# Design review: a nanobody against a Kaistella carnis peroxiredoxin family protein

The target was a peroxiredoxin family protein from Kaistella carnis.

Target sequence: MSCKIILKNAAISALIFGSSWCSACPEELLQISGLYSKWKEQGVEVVFVSLDTDAEVFKKFVDRFPFISISDYKKWESPAVKNYHIFETPTIFLLDKNRKIILRPNDAKQLDSWIDFYLIKGNQ

Starting nanobody, numbered sequentially along the chain: EVQLLESGGGLVQPGGSLRLSCAASGRISDAAQVAWFRQAPGKERELVSEIYFRGGTNYADSVKGRFTISRDNSKNTLYLQMNSLKPEDTAVYYCNALYLEDGRFVDYWGQGTLVTVSS

Co-folded model of the target and the binder:
């Protein structure tokens, strides 16, 4: 399932690139997991795009996350990785309803604050 | 358009203190975020501290416990209290404010104020 299909009805979305082998990714994804139920009730979608290349490793890694997680198992050769110009992980994007990047938060705390602001002050 | 004007930089000895101010022409209570960044010679600009629009704060690990960010919405001013200054704090310090304008996020930056920590 592609990111474009999953996100097509969301007013605002978070797109996260990472992997099981990224040392900073587990903690970041767990913090995002803790915020996800609130965001989902507010109409925010979250997609995690993994750069993992082993399906069993990937499935085990994402089993604990409540948001949609996908991988095409192509690491840096993934079309999604190339299209978003990903050179490091984790990378977090905040996207508008037209799937345009509007911000690149450094971490889950910044992401949460910017989502909260957008939902209160921004027009959807 | 918002204009940001930093002041309070200068030369200080190690262990000393400085208070930076940033006067804004627009309402900083309307910002998504206000922040201080710094750039040392030959290095990339880095986040020092930020205030989220609901008032929560964040600090770079290198300044935690020594620096305090605050704001006075009635004066439209952002502050950075810098204590226990070290030579590695030497940098140009920039005020930053992030706004949502016409459906887009826009960053505004001040011109910067130089802080030099030297014996």
């Amino acid at each position: 399932m592609s990111c474009k299909i999953i996100l097509k009805n969301a007013a605002i979305s978070a797109l996260i690139f990472g992997s099981s082998w990224c040392s900073a990714c587990p903690e970041e994804l767990l913090q995002i997991s803790g915020l996800y139920s609130k965001w989902k009730e507010q109409g925010v979608e979250v997609v995690f795009v993994s750069l993992d290349t082993d399906a069993e490793v990937f499935k085990k890694f994402v089993d604990r996350f409540p948001f949609i997680s996908i991988s095409d198992y192509k690491k840096w050769e993934s079309p999604a990785v190339k299209n978003y110009h990903i050179f490091e992980t984790p990378t977090i994007f905040l996207l508008d309803k037209n799937r345009k990047i509007i911000l690149r938060p450094n971490d889950a705390k910044q992401l949460d604050s910017w989502i909260d602001f957008y939902l209160i002050k921004g027009n959807q | 358009e918002v204009q940001l004007l930093e002041s309070g930089g200068g030369l200080v000895q190690p262990g000393g203190s400085l208070r930076l101010s940033c006067a804004a022409s627009g309402r900083i209570s309307d910002a998504a975020q206000v922040a201080w960044f710094r750039q040392a010679p030959g290095k990339e600009r880095e986040l020092v501290s930020e205030i989220y629009f609901r008032g929560g704060t964040n600090y770079a690990d290198s300044v935690k416990g020594r620096f305090t960010i605050s704001r006075d919405n009635s004066k439209n001013t952002l502050y950075l209290q810098m204590n226990s200054l070290k030579p590695e704090d030497t940098a140009v310090y920039y005020c930053n404010a992030l706004y949502l304008e016409d459906g887009r996020f826009v960053d505004y930056w001040g011109q910067g104020t130089l802080v030099t920590v030297s014996s």

All structures and effects on binding described here were a prediction model's plausible guesses, and none was measured.

## 1. Q33N and G56S

When Q33N and G56S were introduced, the prediction was tighter binding than for the starting design. In the binder's CDR1, Q33 had hydrogen-bonded to target Q110 and W114 and rested against the tryptophan. The shorter N33 only grazed W114, and binder L100 also lost contact with target Y118. Position 56, in CDR2, had no steady partner as either glycine or serine.

These lost contacts did not explain the gain, and neither replacement could be credited alone. Both were carried forward.

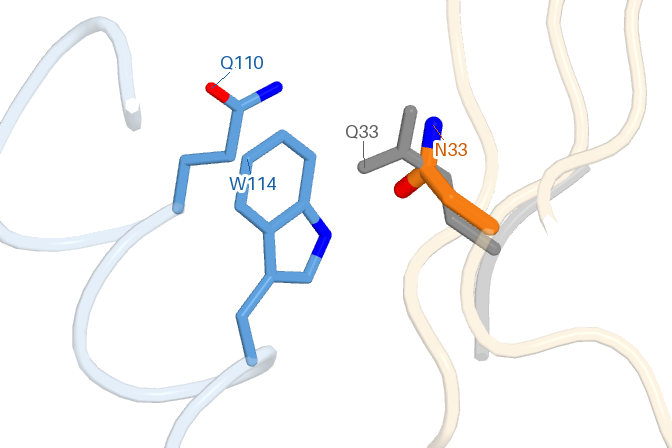
Q33N beside target Q110 and W114, with the old side chain in gray, the new one in orange and target residues in blue. Throughout, dashed lines are the polar contacts of just the one model drawn; the text counts only contacts that most of the models share.

## 2. V34M, N58R and D107N

Incorporating V34M, N58R and D107N boosted predicted affinity over the best design so far. In CDR2, N58 had made no steady contact, whereas the long, positively charged R58 formed a salt bridge with target D107. Binder positions 34 in CDR1 and 107 in CDR3 had no steady contact with the target before or after. Binder R54 also gained packing against target D116.

The salt bridge was the most visible change, but this mutant did not isolate its effect. All three replacements were carried forward.

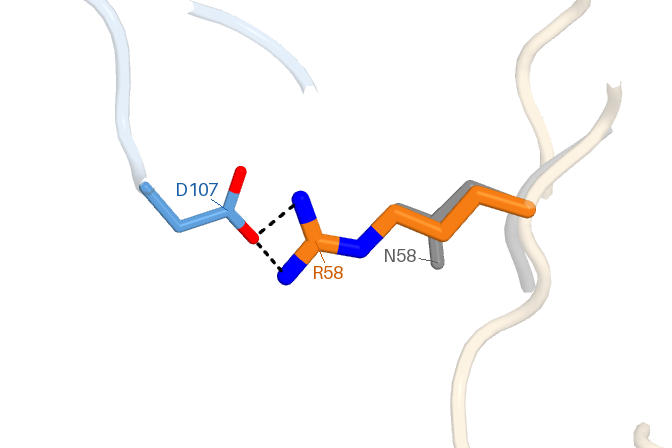
N58R beside target D107.

## 3. L98N

L98N was expected to weaken binding greatly relative to the best design so far. In CDR3, L98 had nestled against target L103 and W114, while N98 kept only a faint touch on W114. Binder L100 regained target Y118, which did not make up the difference.

Asparagine is close to leucine in size but polar, so the likely cost was the loss of hydrophobic packing on a nonpolar patch. Leucine was kept.

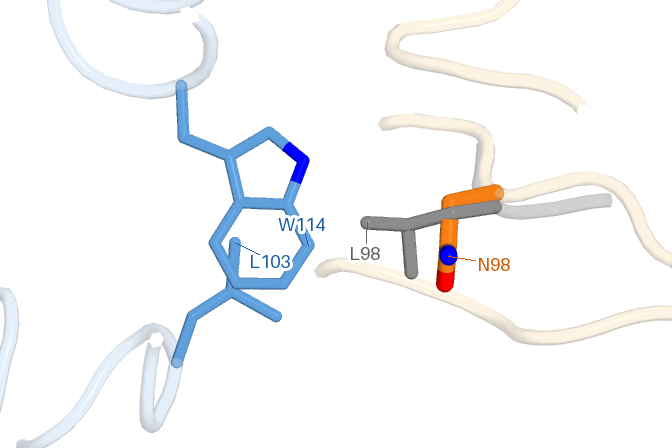
L98N beside target L103 and W114.

## 4. F53Y, T57V and L100I

F53Y, T57V and L100I rendered the modelled binder far less potent than the best design so far. In CDR2, Y53 lay against target F117 and K121, just as phenylalanine had. V57 only brushed target K109, where T57 had made a backbone hydrogen bond. In CDR3, I100 kept leucine's contacts with target F117 and K121 and added Y118 and G122, while binder N33 lost its packing on target W114.

The missing hydrogen bond may have mattered, but the blame could not be divided. Wider contact at one position had not ensured a better design, and all three replacements were dropped.

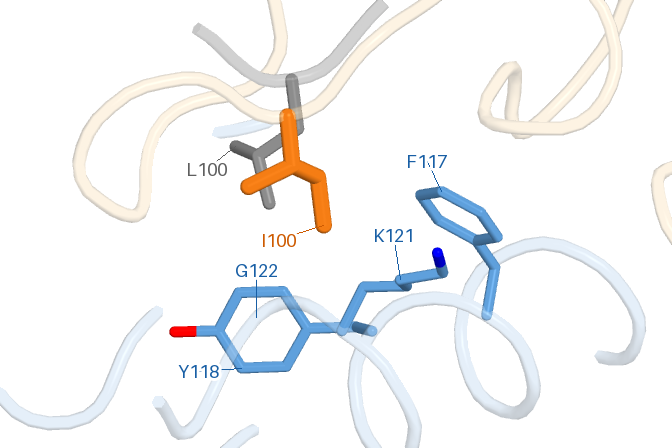
L100I among target F117, Y118, K121 and G122.

## 5. L98R

After L98R, the binder showed a large loss in predicted affinity relative to the best design so far. Leucine had sat against target L103 and W114, but the arginine mutant could not be placed reliably on the target. A long, charged side chain is costly to bury against nonpolar groups. Together with L98N, this suggested that the site needed a hydrophobic residue of suitable shape, and L98 stayed.

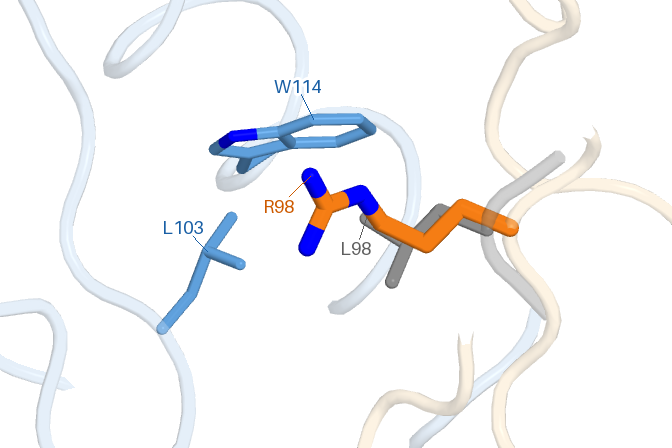
L98R beside target L103 and W114.

## 6. D30E and R54N

Against the target, the form with D30E and R54N was predicted to perform far worse than the best design so far. In CDR2, R54 had leaned on target D116 and formed a salt bridge with it. The mutant adopted a different pose, in which N54 lay against target G34 and hydrogen-bonded to its backbone. In CDR1, E30 lost the light contact that D30 had made with target F117 and K121.

Removing the charge pair may have released the original pose, although R54N was not tested alone. Neither replacement was kept.

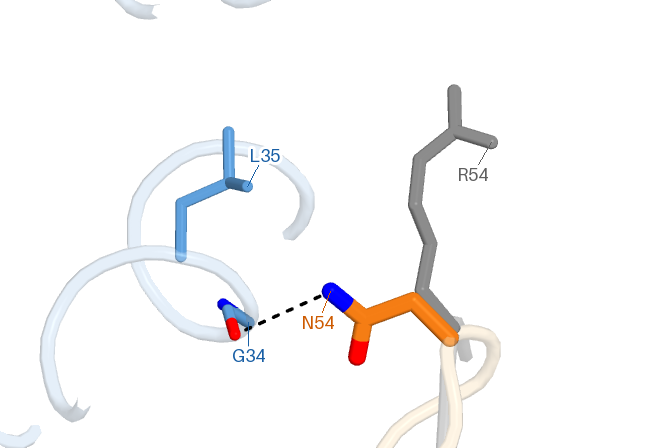
R54N near target G34 and L35, with the old binder laid onto the new pose.

## 7. R58N

When R58N was introduced, the computed result was tighter binding than for the best design so far. Restoring the original asparagine removed the salt bridge to target D107 and left only a glancing contact with target K109, so the contacts did not account for the improvement.

The reversion did clarify the second mutant: its gain evidently came from binder V34M, D107N or both, although neither position steadily touched the target. A surface salt bridge may repay little of the cost of desolvating and ordering its partners. N58 was carried forward.

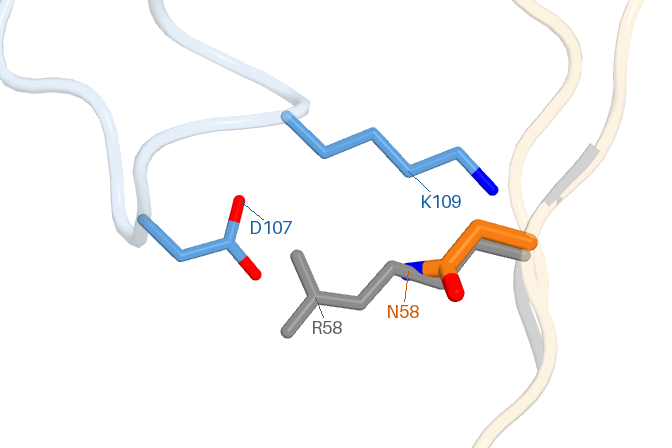
R58N beside target D107 and K109.

## 8. Y52H

Incorporating Y52H sharply reduced predicted affinity compared with the best design so far. In CDR2, Y52 had rested on target K109 and S113, and with histidine no dependable binding arrangement emerged. The smaller, more polar ring probably could not replace the broad surface that tyrosine offered these residues. Y52 was retained.

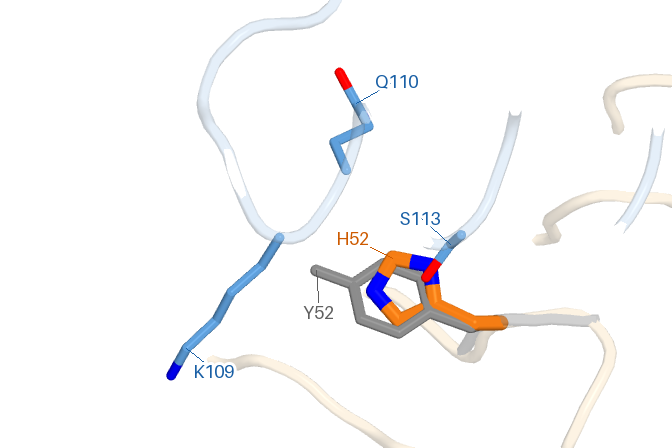
Y52H beside target K109, Q110 and S113.

## 9. Y52L and F105L

Y52L with F105L was expected to bind much more weakly than the best design so far. L52 still reached target K109 and S113. In CDR3, however, F105 had spanned target loop residues I102 and L103 and helix residues F117 and Y118, and L105 reached only the loop pair. Binder N33 also lost its packing on target W114.

Binder F53 gained a backbone hydrogen bond to target S113, and binder N58 gained packing and a hydrogen bond with target K109, but these did not compensate. Losing the aromatic bridge between loop and helix was a plausible cause, though Y52L could have contributed. Both replacements were discarded.

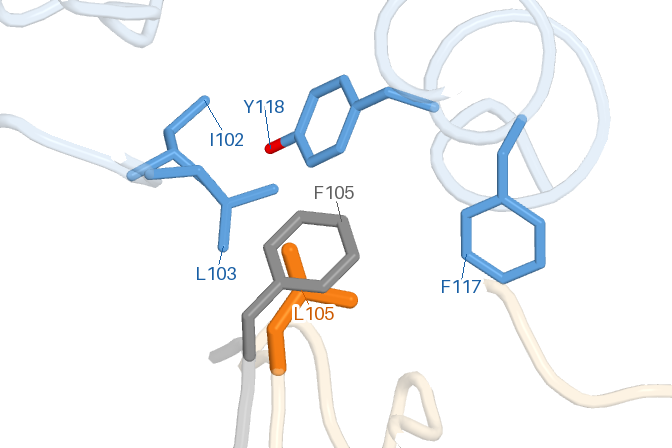
F105L among target I102, L103, F117 and Y118.

## 10. A32V and F53N

A32V and F53N rendered the binder far less potent, by prediction, than the best design so far. A32 in CDR1 had touched target F117, and F53 had covered target F117 and I120. The mutant had no trustworthy pose from which to read new contacts. Valine might have crowded F117, or asparagine might have removed needed nonpolar surface. Neither was carried forward.

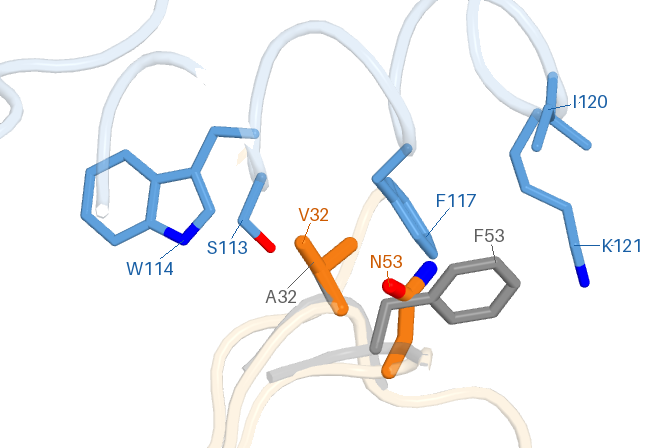
F53N and A32V laid onto the earlier design's pose, near target S113, W114, F117, I120 and K121.

## 11. F53V, R54K and L98F

After F53V, R54K and L98F, the binder showed a steep loss in computed affinity relative to the best design so far. F53 had engaged target F117 and I120, R54 had paired with target D116, and L98 had met target L103 and W114. The mutant's placement was too uncertain to show what survived.

Each replacement preserved hydrophobicity or charge while changing size and shape, which suggested that geometry mattered at one or more of these sites. All three were dropped.

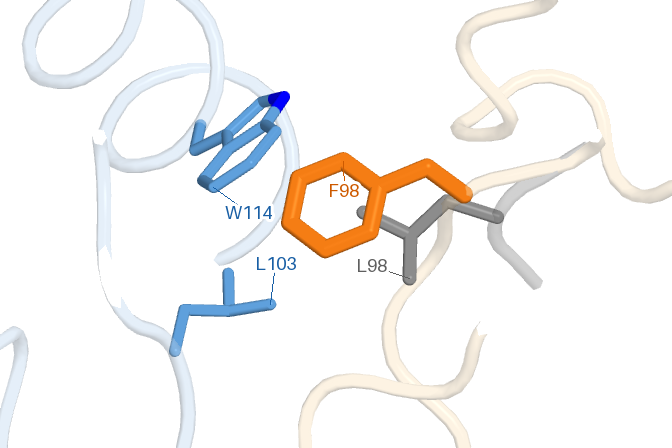
L98F laid onto the earlier design's pose, beside target L103 and W114.

## 12. R54Y and F105Y

Against the target, the form with R54Y and F105Y was modelled as performing far worse than the best design so far. It found no well-defined pose. Tyrosine at 54 could not supply arginine's positive charge to target D116, and tyrosine at 105 added a hydroxyl to a ring that had faced target I102, L103, F117 and Y118. Either change could have been responsible, and neither was kept.

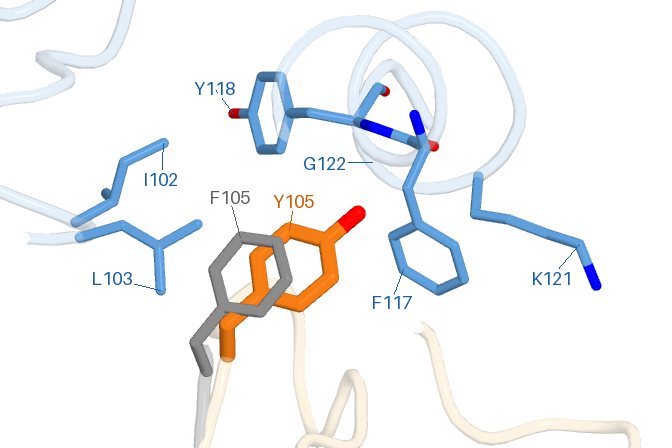
F105Y laid onto the earlier design's pose, among target I102, L103, F117, Y118, K121 and G122.

## 13. Y52R

When Y52R was introduced, the prediction was much looser binding than for the best design so far. R52 kept tyrosine's contact with target S113 but lost target K109. Binder T57 also lost its backbone hydrogen bond to K109, and binder N33 no longer rested on target W114.

Repulsion between arginine and the target lysine may have contributed. Since histidine had also fared badly, as had the mutant containing leucine, the broader inference was that this site preferred a large, neutral ring. Y52 stayed.

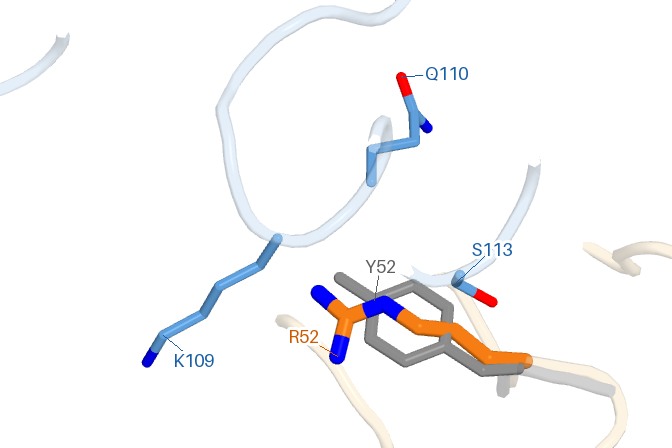
Y52R beside target K109, Q110 and S113.

## 14. A32V, F53V and R54W

Incorporating A32V, F53V and R54W cut predicted affinity far below that of the best design so far. The original residues had together gripped target D116, F117 and I120 along the helix, and the mutant could not be positioned with confidence. It enlarged a small side chain, removed the ring at 53 and exchanged a charge for bulk, so no single cause could be identified. None of the replacements was retained.

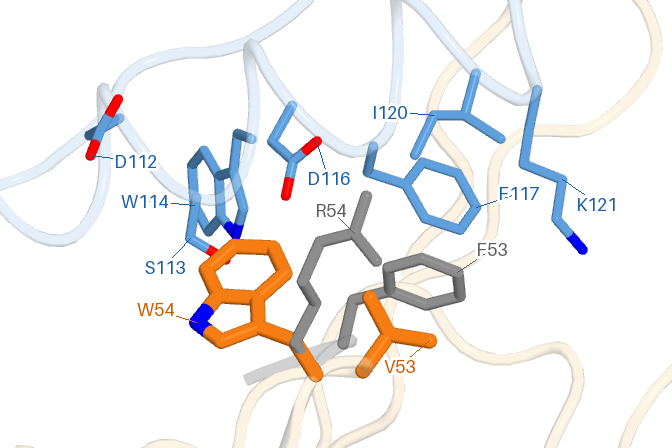
R54W and F53V laid onto the earlier design's pose, near target residues including S113, D116, F117 and I120.

## 15. F53Q

F53Q was expected to weaken binding severely compared with the best design so far. The phenylalanine had lain across target F117 and I120, and with glutamine the binding mode became unresolved. This mutant isolated position 53, showing that a change there was enough for a large predicted loss. A flexible, polar amide was presumably a poor match for the aromatic and aliphatic surface beneath it. F53 was kept.

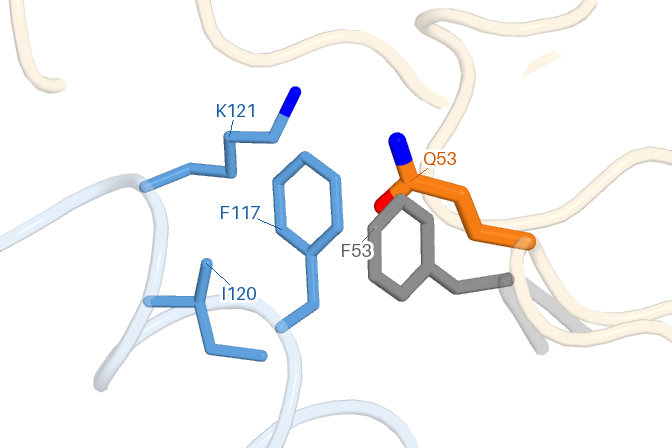
F53Q laid onto the earlier design's pose, beside target F117, I120 and K121.

## 16. D30Y, N33L and L100I

After D30Y, N33L and L100I, the binder showed a large loss in modelled affinity relative to the best design so far. D30 had skimmed target F117 and K121, L100 had pressed against the same pair, and N33 had contacted target W114. No reliable pose remained to explain the loss. L100I had now appeared in two poor mutants, but never alone, so its own effect was unknown. All three replacements were set aside.

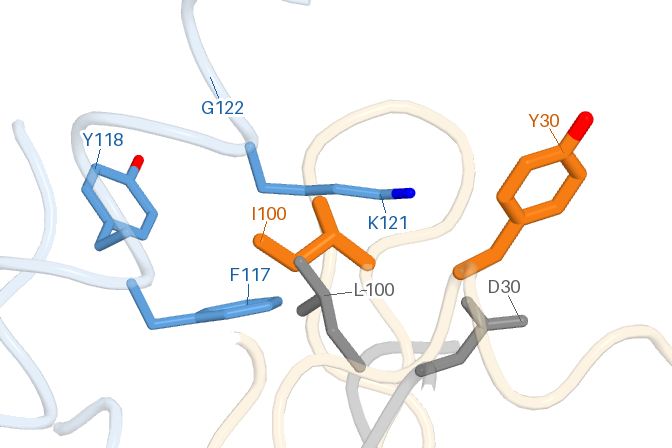
L100I and D30Y near target F117, Y118, K121 and G122.

## 17. D30W and F53E

D30W and F53E rendered the binder less potent in the prediction than the best design so far. The pose changed, and neither new side chain held a steady contact. D30 had lightly touched target F117 and K121, and F53 had covered target F117 and I120. A carboxylate probably suited that nonpolar patch poorly, in line with F53Q, although the tryptophan's share could not be separated. Neither replacement was kept.

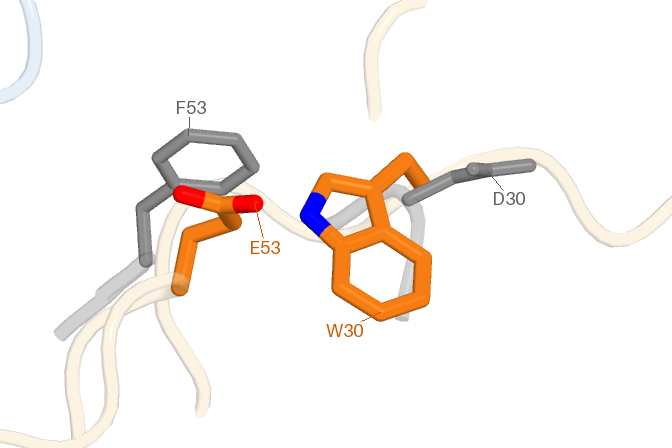
F53E and D30W, with the old binder laid onto the new pose and no target residue close enough to be drawn.

## The resulting design

The best design overall was the seventh mutant, which differed from the start by Q33N, V34M, G56S and D107N. It was predicted to bind far better than the starting nanobody, and its interface was modelled with moderate confidence.

Final sequence: EVQLLESGGGLVQPGGSLRLSCAASGRISDAANMAWFRQAPGKERELVSEIYFRGSTNYADSVKGRFTISRDNSKNTLYLQMNSLKPEDTAVYYCNALYLEDGRFVNYWGQGTLVTVSS

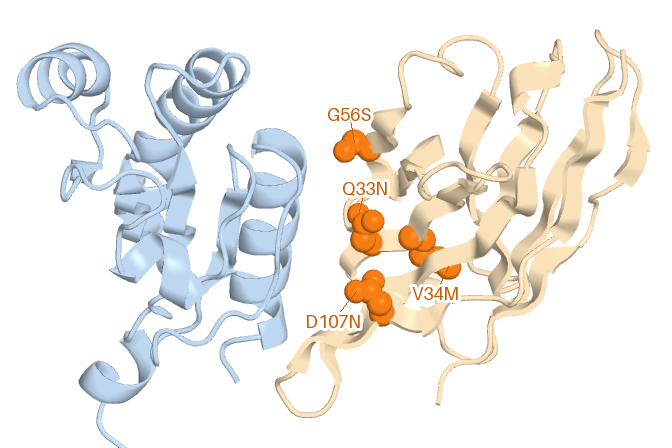
The whole final complex, with the target in pale blue, the binder in pale orange and the side chains that differ from the start as orange spheres.

## What the predictions favored for this target

The predictions favored hydrophobic cover over the target helix around W114 and F117 and the neighboring loop. In CDR3, L98 met target L103 and W114, L100 met target F117 and K121, and F105 joined target I102 and L103 to F117 and Y118. CDR2 supplied two rings, Y52 on target K109 and S113 and F53 on target F117 and I120. In CDR1, the small A32 and N33 sat against target F117 and W114, respectively. Around this core, binder R54 formed a salt bridge with target D116, binder E50 hydrogen-bonded to target Q110, and binder T57 made a backbone hydrogen bond to target K109.

Single replacements gave the firmest support for keeping tyrosine at 52, phenylalanine at 53 and leucine at 98, and for preferring asparagine to arginine at 58. Support for A32, R54, T57, L100 and F105 came only from combined mutants. The predicted gains came from replacements that ended up with little or no target contact. Overall, the predictions favored leaving the core intact, avoiding the polar or charged substitutes tried at 52, 53 and 98, and treating a new salt bridge or wider contact as no guarantee of tighter binding.